The binder covers a mostly helical surface of a bacterial SiaC family regulatory phosphoprotein domain-containing protein, where exposed tryptophan and leucine side chains lie beside a run of acidic residues. It is an 84-residue minibinder that meets this surface with its first and third helices. All structures and effects described here come from computation, not from experiment.

Target sequence: MAKNTIFVLNTEKAMEIIRVEKTNNTPSIFIDEANMFCSIKGASFPEDAYPVYQHVLDWLGRVKEKLSSKLVIEFDYDFLNSISHKKVWQILDELKSMHNDGKDVSVVWYYLENDEDIMEAGEDLAELMNIPFKLIAKEV

Starting binder: MRRRRRRERSLREFVIELLRRELERLRDAPTPGTGRVEYLIERAEEALDELSHEGEDSDELFAEALDLIRRLRRERRRIRRRAA

Structure prediction before any mutation:
């Protein structure tokens, strides 16, 4: 009988791809689990940031215990209101916990070179969260 | 890379630290004391006091504090540009 055991067939997990389209007041979110990469881009000024940002927090919760490669989250904001700023802090706080547990995590923070508000928000997070963090100026 | 675990910082502590830094920078500025700057400093000190003594977080308090931080920074940058 040439029948193989089904148990072995379940060792390859499907890697998630999550795409959340931007709206007038929420950023786009792209998550590529195969590459351990997340990108958050655009203007963020919702009244309730939970529905959009929870996609990222839920994903981090699913992968943090089994992370075996470098995880990168990129932020590329046009605008960031206070409620969204709180969610960014929450995401970075989770990354800090992962970092303290020995996981390889890093942040890439983009800012237009003339946007001092976004630049300084990134500088604050980089300094106070104390995790691998890269600030990249974009030319106007 | 530090091997010691750092205690998870609350959002409250993050905002308090930012406010304290901006207040310190403005007090040390060469031209303190415009009416607008003094008003913002007073408002920031009030927010800092509320954050330091509150047992419960408030989205309104955090939003106000983050807005004050942005406004204080704009004033600091304006003062710095005039001194240059």
């Amino acid at each position: 009988m040439a029948k193989n055991t089904i148990f072995v067939l379940n060792t390859e997990k499907a890697m998630e791809i999550i795409r959340v389209e931007k709206t007038n007041n929420t950023p786009s979110i792209f998550i590529d689990e195969a590459n351990m990469f997340c990108s958050i881009k655009g203007a963020s000024f919702p009244e309730d940031a939970y529905p959009v940002y929870q996609h990222v927090l839920d994903w981090l919760g699913r992968v943090k215990e089994k992370l075996s490669s470098k995880l990168v989250i990129e932020f590329d904001y046009d605008f960031l209101n206070s409620i969204s700023h709180k969610k960014v802090w929450q995401i970075l706080d989770e990354l800090k916990s992962m970092h303290n547990d020995g996981k390889d995590v890093s942040v890439v923070w983009y800012y237009l070179e003339n946007d001092e508000d976004i630049m300084e928000a990134g500088e604050d997070l980089a300094e106070l969260m104390n995790i691998p963090f890269k600030l990249i100026a974009k030319e106007v | 890379m530090r091997r010691r675990r750092r205690r998870e910082r609350s959002l409250r502590e993050f905002v308090i630290e930012l406010l304290r830094r901006e207040l310190e920078r403005l007090r040390d500025a060469p031209t303190p004391g415009t009416g607008r700057v003094e008003y913002l400093i007073e408002r920031a000190e009030e927010a800092l006091d509320e954050l330091s003594h509150e047992g419960e977080d408030s989205d309104e308090l955090f939003a106000e504090a983050l807005d004050l931080i942005r406004r204080l920074r704009r004033e600091r940058r304006r003062i710095r540009r005039r001194a240059a």

At the outset, the binder's first helix rests Leu11, Phe14, Glu17 and Leu18 against a patch around the target's Trp89 and Leu128. Arginines on its third helix pair with the target's Glu116, Asp117, Glu120 and Asp124. Each step makes substitutions in the current lead, the best binder so far, and is compared with it.

The Arg9→Phe/Arg73→Asn variant is predicted to bind far more weakly than the current lead, here the starting design. Arg9 has no lasting contact, while Arg73 forms salt bridges with the target's Glu120 and Asp124. Neutral asparagine cannot supply these, but the variant has no reliable pose, so the cause stays uncertain.

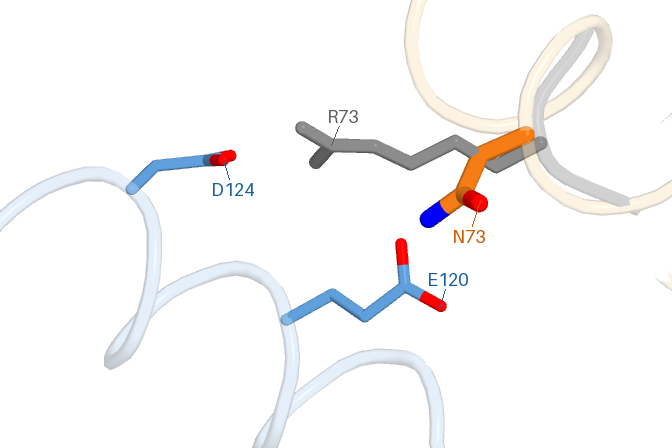
Arg73→Asn, overlaid on the earlier pose, near Glu120 and Asp124, with the old side chain gray, the new one orange and target residues blue. Only one of the repeated predictions is pictured each time, with dashes for its possible hydrogen bonds; the text follows the consensus of the predictions, so the two can differ.

Next comes Arg21→Trp/Ala63→Gln, and the result is a looser binder in the model. Arg21 pairs with the target's Glu127 and leans on Leu128, and Ala63 grazes Ser82. Removing the charge or crowding the serine could each hurt, but no dependable pose emerges to tell them apart.

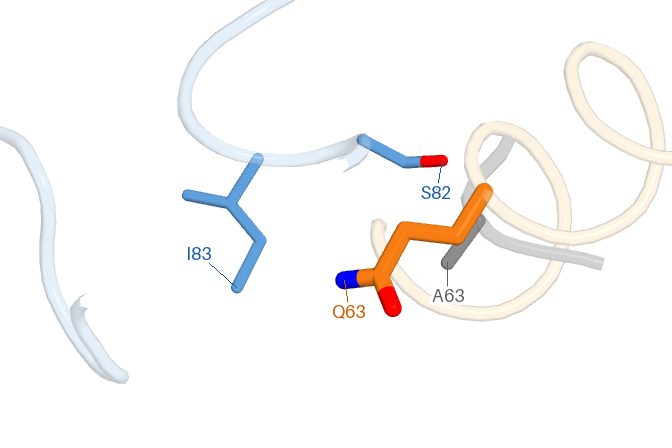
Ala63→Gln beside the target's Ser82 and Ile83.

With Arg2→Ile/Arg73→Tyr in place, predicted binding falls far below that of the current lead. Arg2 sits in a loop without steady contact. Tyrosine may be an awkward fit among the carboxylates around position 73, though again the binder cannot be placed with confidence.

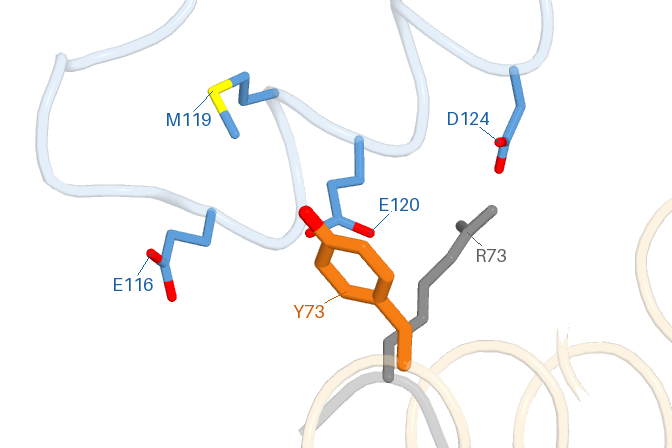
Arg73→Tyr, overlaid on the earlier pose, with the target's Glu116, Met119, Glu120 and Asp124.

Arg5→Glu/Leu18→Asn brings a large loss in computed affinity. Arg5 does not engage the target, whereas Leu18 packs against Asp124 and Leu128. A polar amide probably makes a poor cover for the target's leucine, although the pose is too uncertain to confirm it.

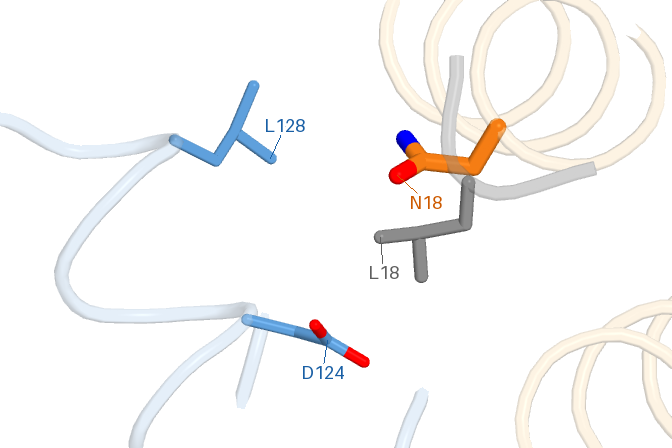
Leu18→Asn next to the target's Asp124 and Leu128.

Glu17→Ile/Glu38→Asp appears to improve predicted binding greatly, and the variant becomes the current lead. Position 38, on the second helix, stays clear of the target. Position 17 lies against Leu128 before and after, but now offers a hydrocarbon in place of a negative charge near an acidic surface, the likelier source of the gain. The binder's Asp67 also gains a backbone hydrogen bond with the target's Ser82.

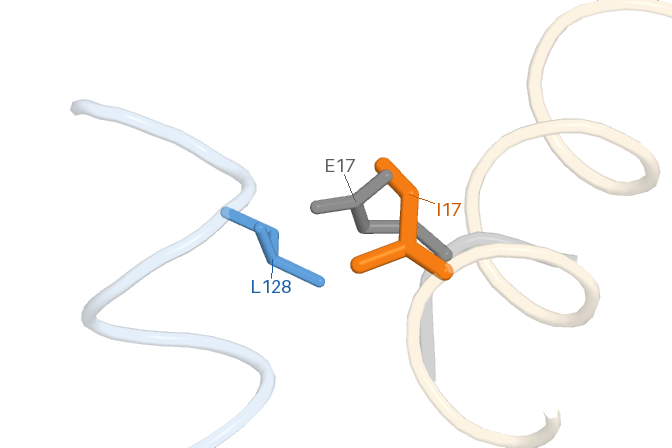
Glu17→Ile with the target's Leu128.

The Arg7→Glu/Glu22→Asn variant underperforms the current lead in modelled binding. In the lead, Arg7 bridges to the target's Asp93 and Glu94; glutamate instead brings a like charge close to Glu94. Asn22 adds a hydrogen bond to Asp124 where Glu22 had no steady partner, and the binder's Phe14 trades Asp124 and Leu125 for Met129. The charge reversal plausibly outweighs the new bond.

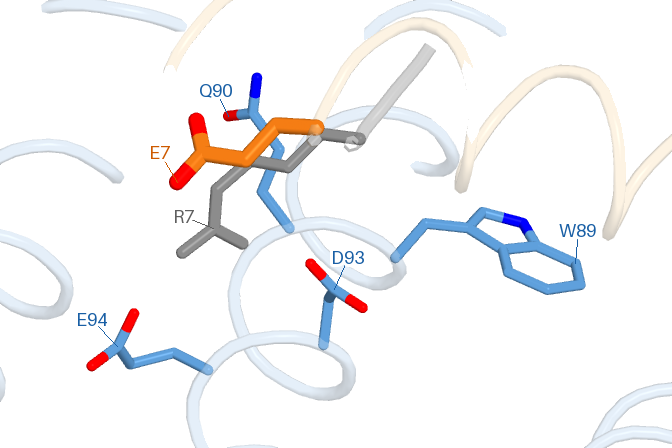
Arg7→Glu near the target's Trp89, Gln90, Asp93 and Glu94.

Leu11→Asn/Arg77→Gln also yields a binder expected to hold the target more loosely. Asn11 keeps the leucine's contact with Trp89 but loses Lys86. Gln77 replaces salt bridges to Glu116, Asp117 and Glu120 with a hydrogen bond to Glu120. The pose shifts, and hydrogen bonds to the target's Ser82 break. Either substitution could be responsible.

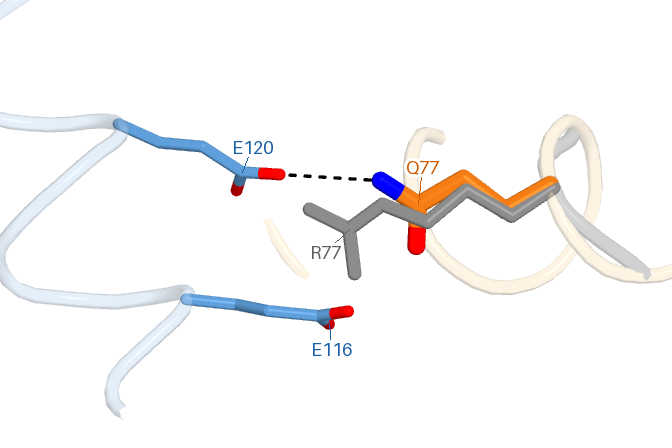
Arg77→Gln with the target's Glu116 and Glu120, the old binder overlaid on the new pose.

With Ile17→Gln/Arg21→Asp, the binder is predicted to fall well short of the current lead. Position 17 lets go of Leu128, position 21 loses its salt bridge to Glu127, and neighboring Leu18 also leaves Leu128. This end of the first helix seems to lose its hydrophobic and electrostatic hold together.

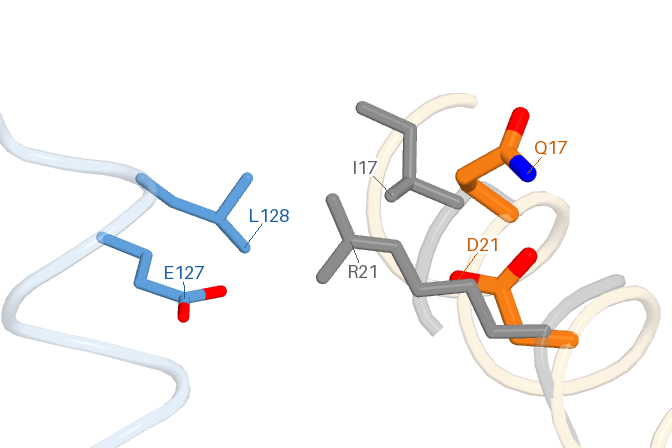
Ile17→Gln/Arg21→Asp beside the target's Glu127 and Leu128.

Leu11→Val/Arg73→Lys gives a gain in computed affinity and is carried forward. Val11 stays on Trp89 and touches Gln90 instead of Lys86. Lys73 still packs against Glu120 and pairs with Asp124, but drops the salt bridge to Glu120. The binder's Phe14 moves from Asp124 and Leu125 to Met129, Leu18 reaches Trp89, and Phe62 reaches Lys86. This repacking may be what helps, but neither substitution can take sole credit.

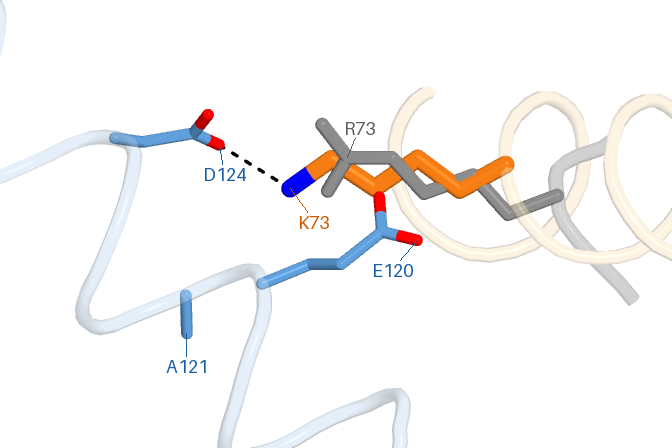
Arg73→Lys among the target's Glu120, Ala121 and Asp124.

Arg7→Thr/Arg81→Lys appears to have no real effect on predicted binding, and the lead is kept. By now Arg7 only brushes the target's Asp93, as does threonine. Lys81 loses the arginine's salt bridge to Glu116, suggesting that this pair near the binder's end contributes little.

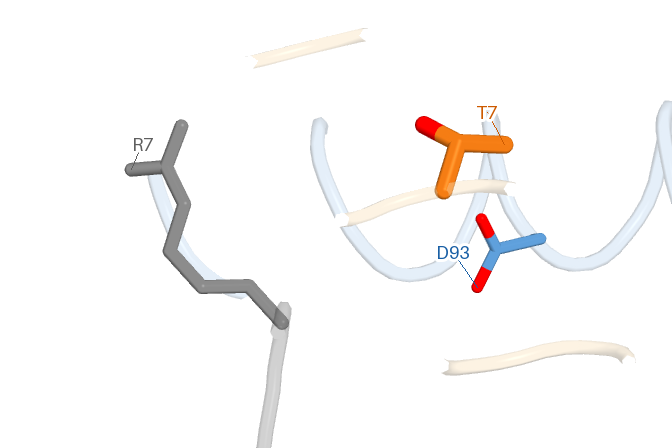
Arg7→Thr near the target's Asp93, the old binder overlaid on the new pose.

The Leu66→Ile/Lys73→Arg variant is modelled to bind much less well than the current lead. Ile66 keeps the leucine's contacts with His85 and Lys86 and adds Ser82. Arg73 regains its salt bridge to Glu120, while the binder's Arg76 loses its own and Arg70 comes off Asp117. The arginines may compete, or the branched isoleucine may sit poorly in the helix, but the contacts hardly explain so large a drop.

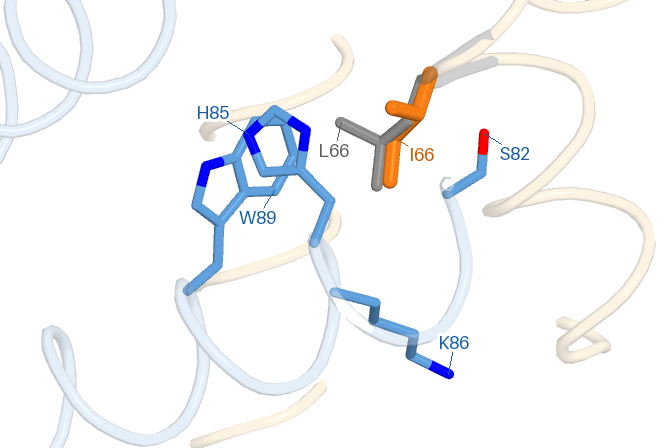
Leu66→Ile with the target's Ser82, His85, Lys86 and Trp89.

Ser10→Arg/Val11→Leu produces a binder predicted to be tighter, which becomes the current lead. Ser10 had no steady contact, whereas Arg10 lies on the target's Trp89 and pairs with Asp93. Arginine suits such a spot, since its long side chain can cover an aromatic ring while its tip reaches an acid. The restored Leu11 spans Lys86 and Trp89 again, and Arg7 replaces Leu18 among the binder residues touching the tryptophan. The two substitutions may share the benefit.

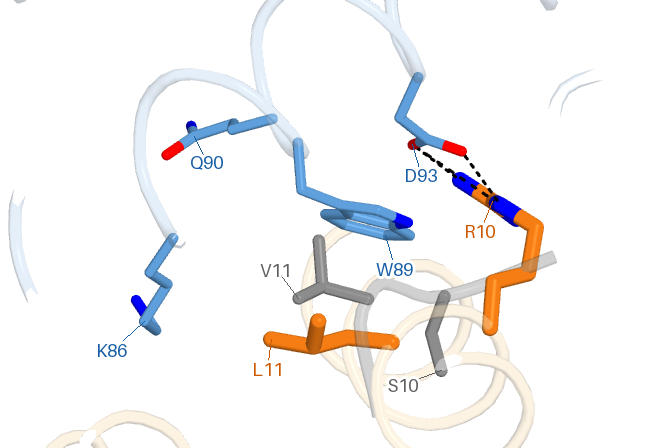
Ser10→Arg/Val11→Leu with the target's Lys86, Trp89, Gln90 and Asp93.

With Ile17→Ala/Arg21→Leu in place, the binder underperforms the current lead in predicted affinity. Ala17 still touches Leu128, with less surface to offer. Leu21 only skims Asp124 and Glu127, both of which formed salt bridges with the arginine. New bridges from the binder's Arg25 to Asp124 and from Lys73 to Glu120 apparently fail to compensate.

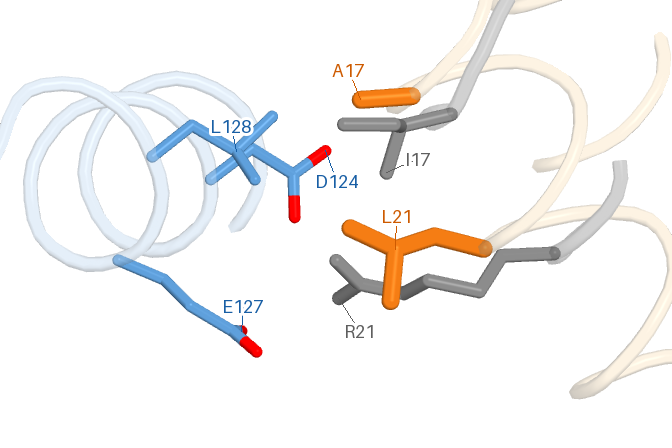
Ile17→Ala/Arg21→Leu near the target's Asp124, Glu127 and Leu128.

Arg2→Thr/Lys73→Gly leaves computed affinity about the same, so the lead stands. Position 2 remains out of contact. Glycine gives up the lysine's packing on Glu120 and its bridge to Asp124, while the binder's Arg77 settles against Glu120. A charge at 73 thus seems dispensable here, so lost salt bridges alone may not explain the earlier asparagine and tyrosine results.

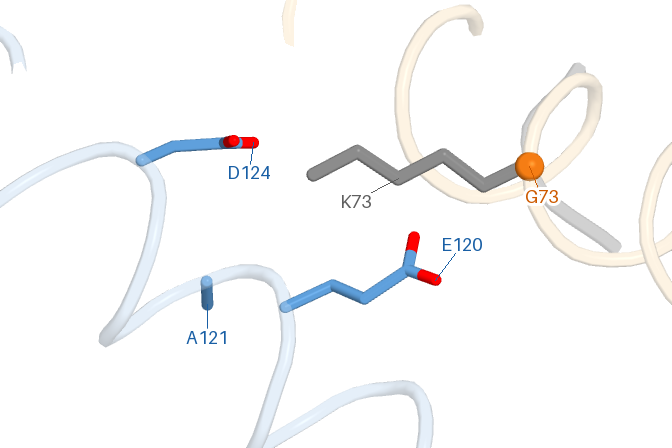
Lys73→Gly beside the target's Glu120, Ala121 and Asp124.

Glu56→Thr/Ala63→Val appears not to alter predicted binding and is not adopted. Loop position 56 makes no steady contact in either form. Val63 packs against the target's Ser82 and Ile83 in place of the alanine's backbone hydrogen bond to Ser82, seemingly an even trade.

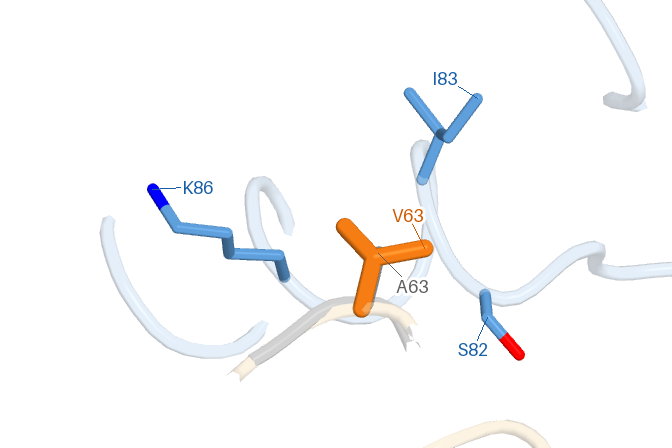
Ala63→Val with the target's Ser82, Ile83 and Lys86.

The Ile17→Ala/Lys73→Arg variant's predicted binding is far weaker than the current lead's. Ala17 now scarcely reaches Leu128, and the binder's Asp59 stops packing on Lys86. Arg73 adds a salt bridge to Glu120, yet both returns to arginine have come with large losses. This hints that lysine fits better, although the contacts do not show why and the smaller residue at 17 may contribute.

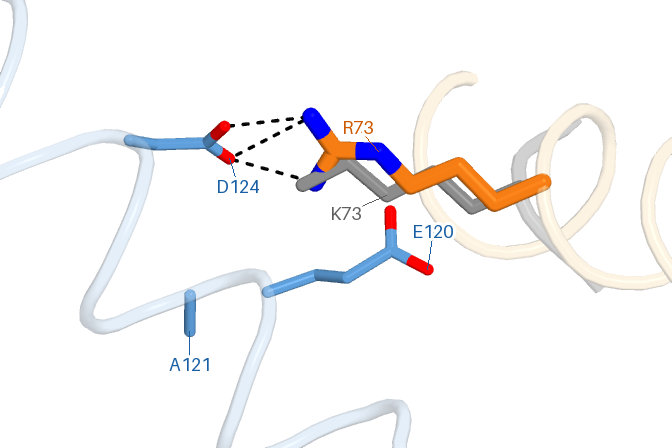
Lys73→Arg among the target's Glu120, Ala121 and Asp124.

The best design overall carries Ser10→Arg/Glu17→Ile/Glu38→Asp/Arg73→Lys, with Leu11 back as it began. It is predicted to bind far better than the starting design, with a confidently modelled interface.

Final binder: MRRRRRRERRLREFVIILLRRELERLRDAPTPGTGRVDYLIERAEEALDELSHEGEDSDELFAEALDLIRRLKRERRRIRRRAA

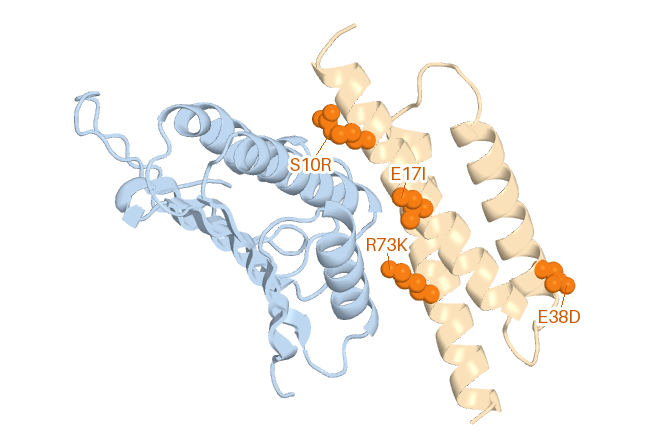
The whole final complex, with the target pale blue, the binder pale orange and side chains that differ from the start as orange spheres.

For this target, the predictions favor a hydrophobic face on the binder's first helix, flanked by positive charges. Leucine or valine at 11 and Phe14 cover the target's Trp89, while Phe14, Ile17 and Leu18 cover Leu128. On either side, Arg10 pairs with Asp93, and Arg21 with Asp124 and Glu127. On the third helix, they favor keeping Leu66 against His85 and Lys86, alanine or valine at 63 beside Ser82, and Arg77 facing Glu116, Asp117 and Glu120. Position 73 fares best with lysine and tolerates glycine, and the salt bridge from 81 seems optional.

Since the substitutions came in pairs, the cautions are inferences. The predictions argue against acids at binder positions 7, 17 and 21, polar amides at 11, 17 and 18, alanine at 17, uncharged replacements for Arg21 or Arg77, and asparagine, tyrosine or a return to arginine at 73. Even on this acidic surface, an extra salt bridge does not reliably raise predicted affinity.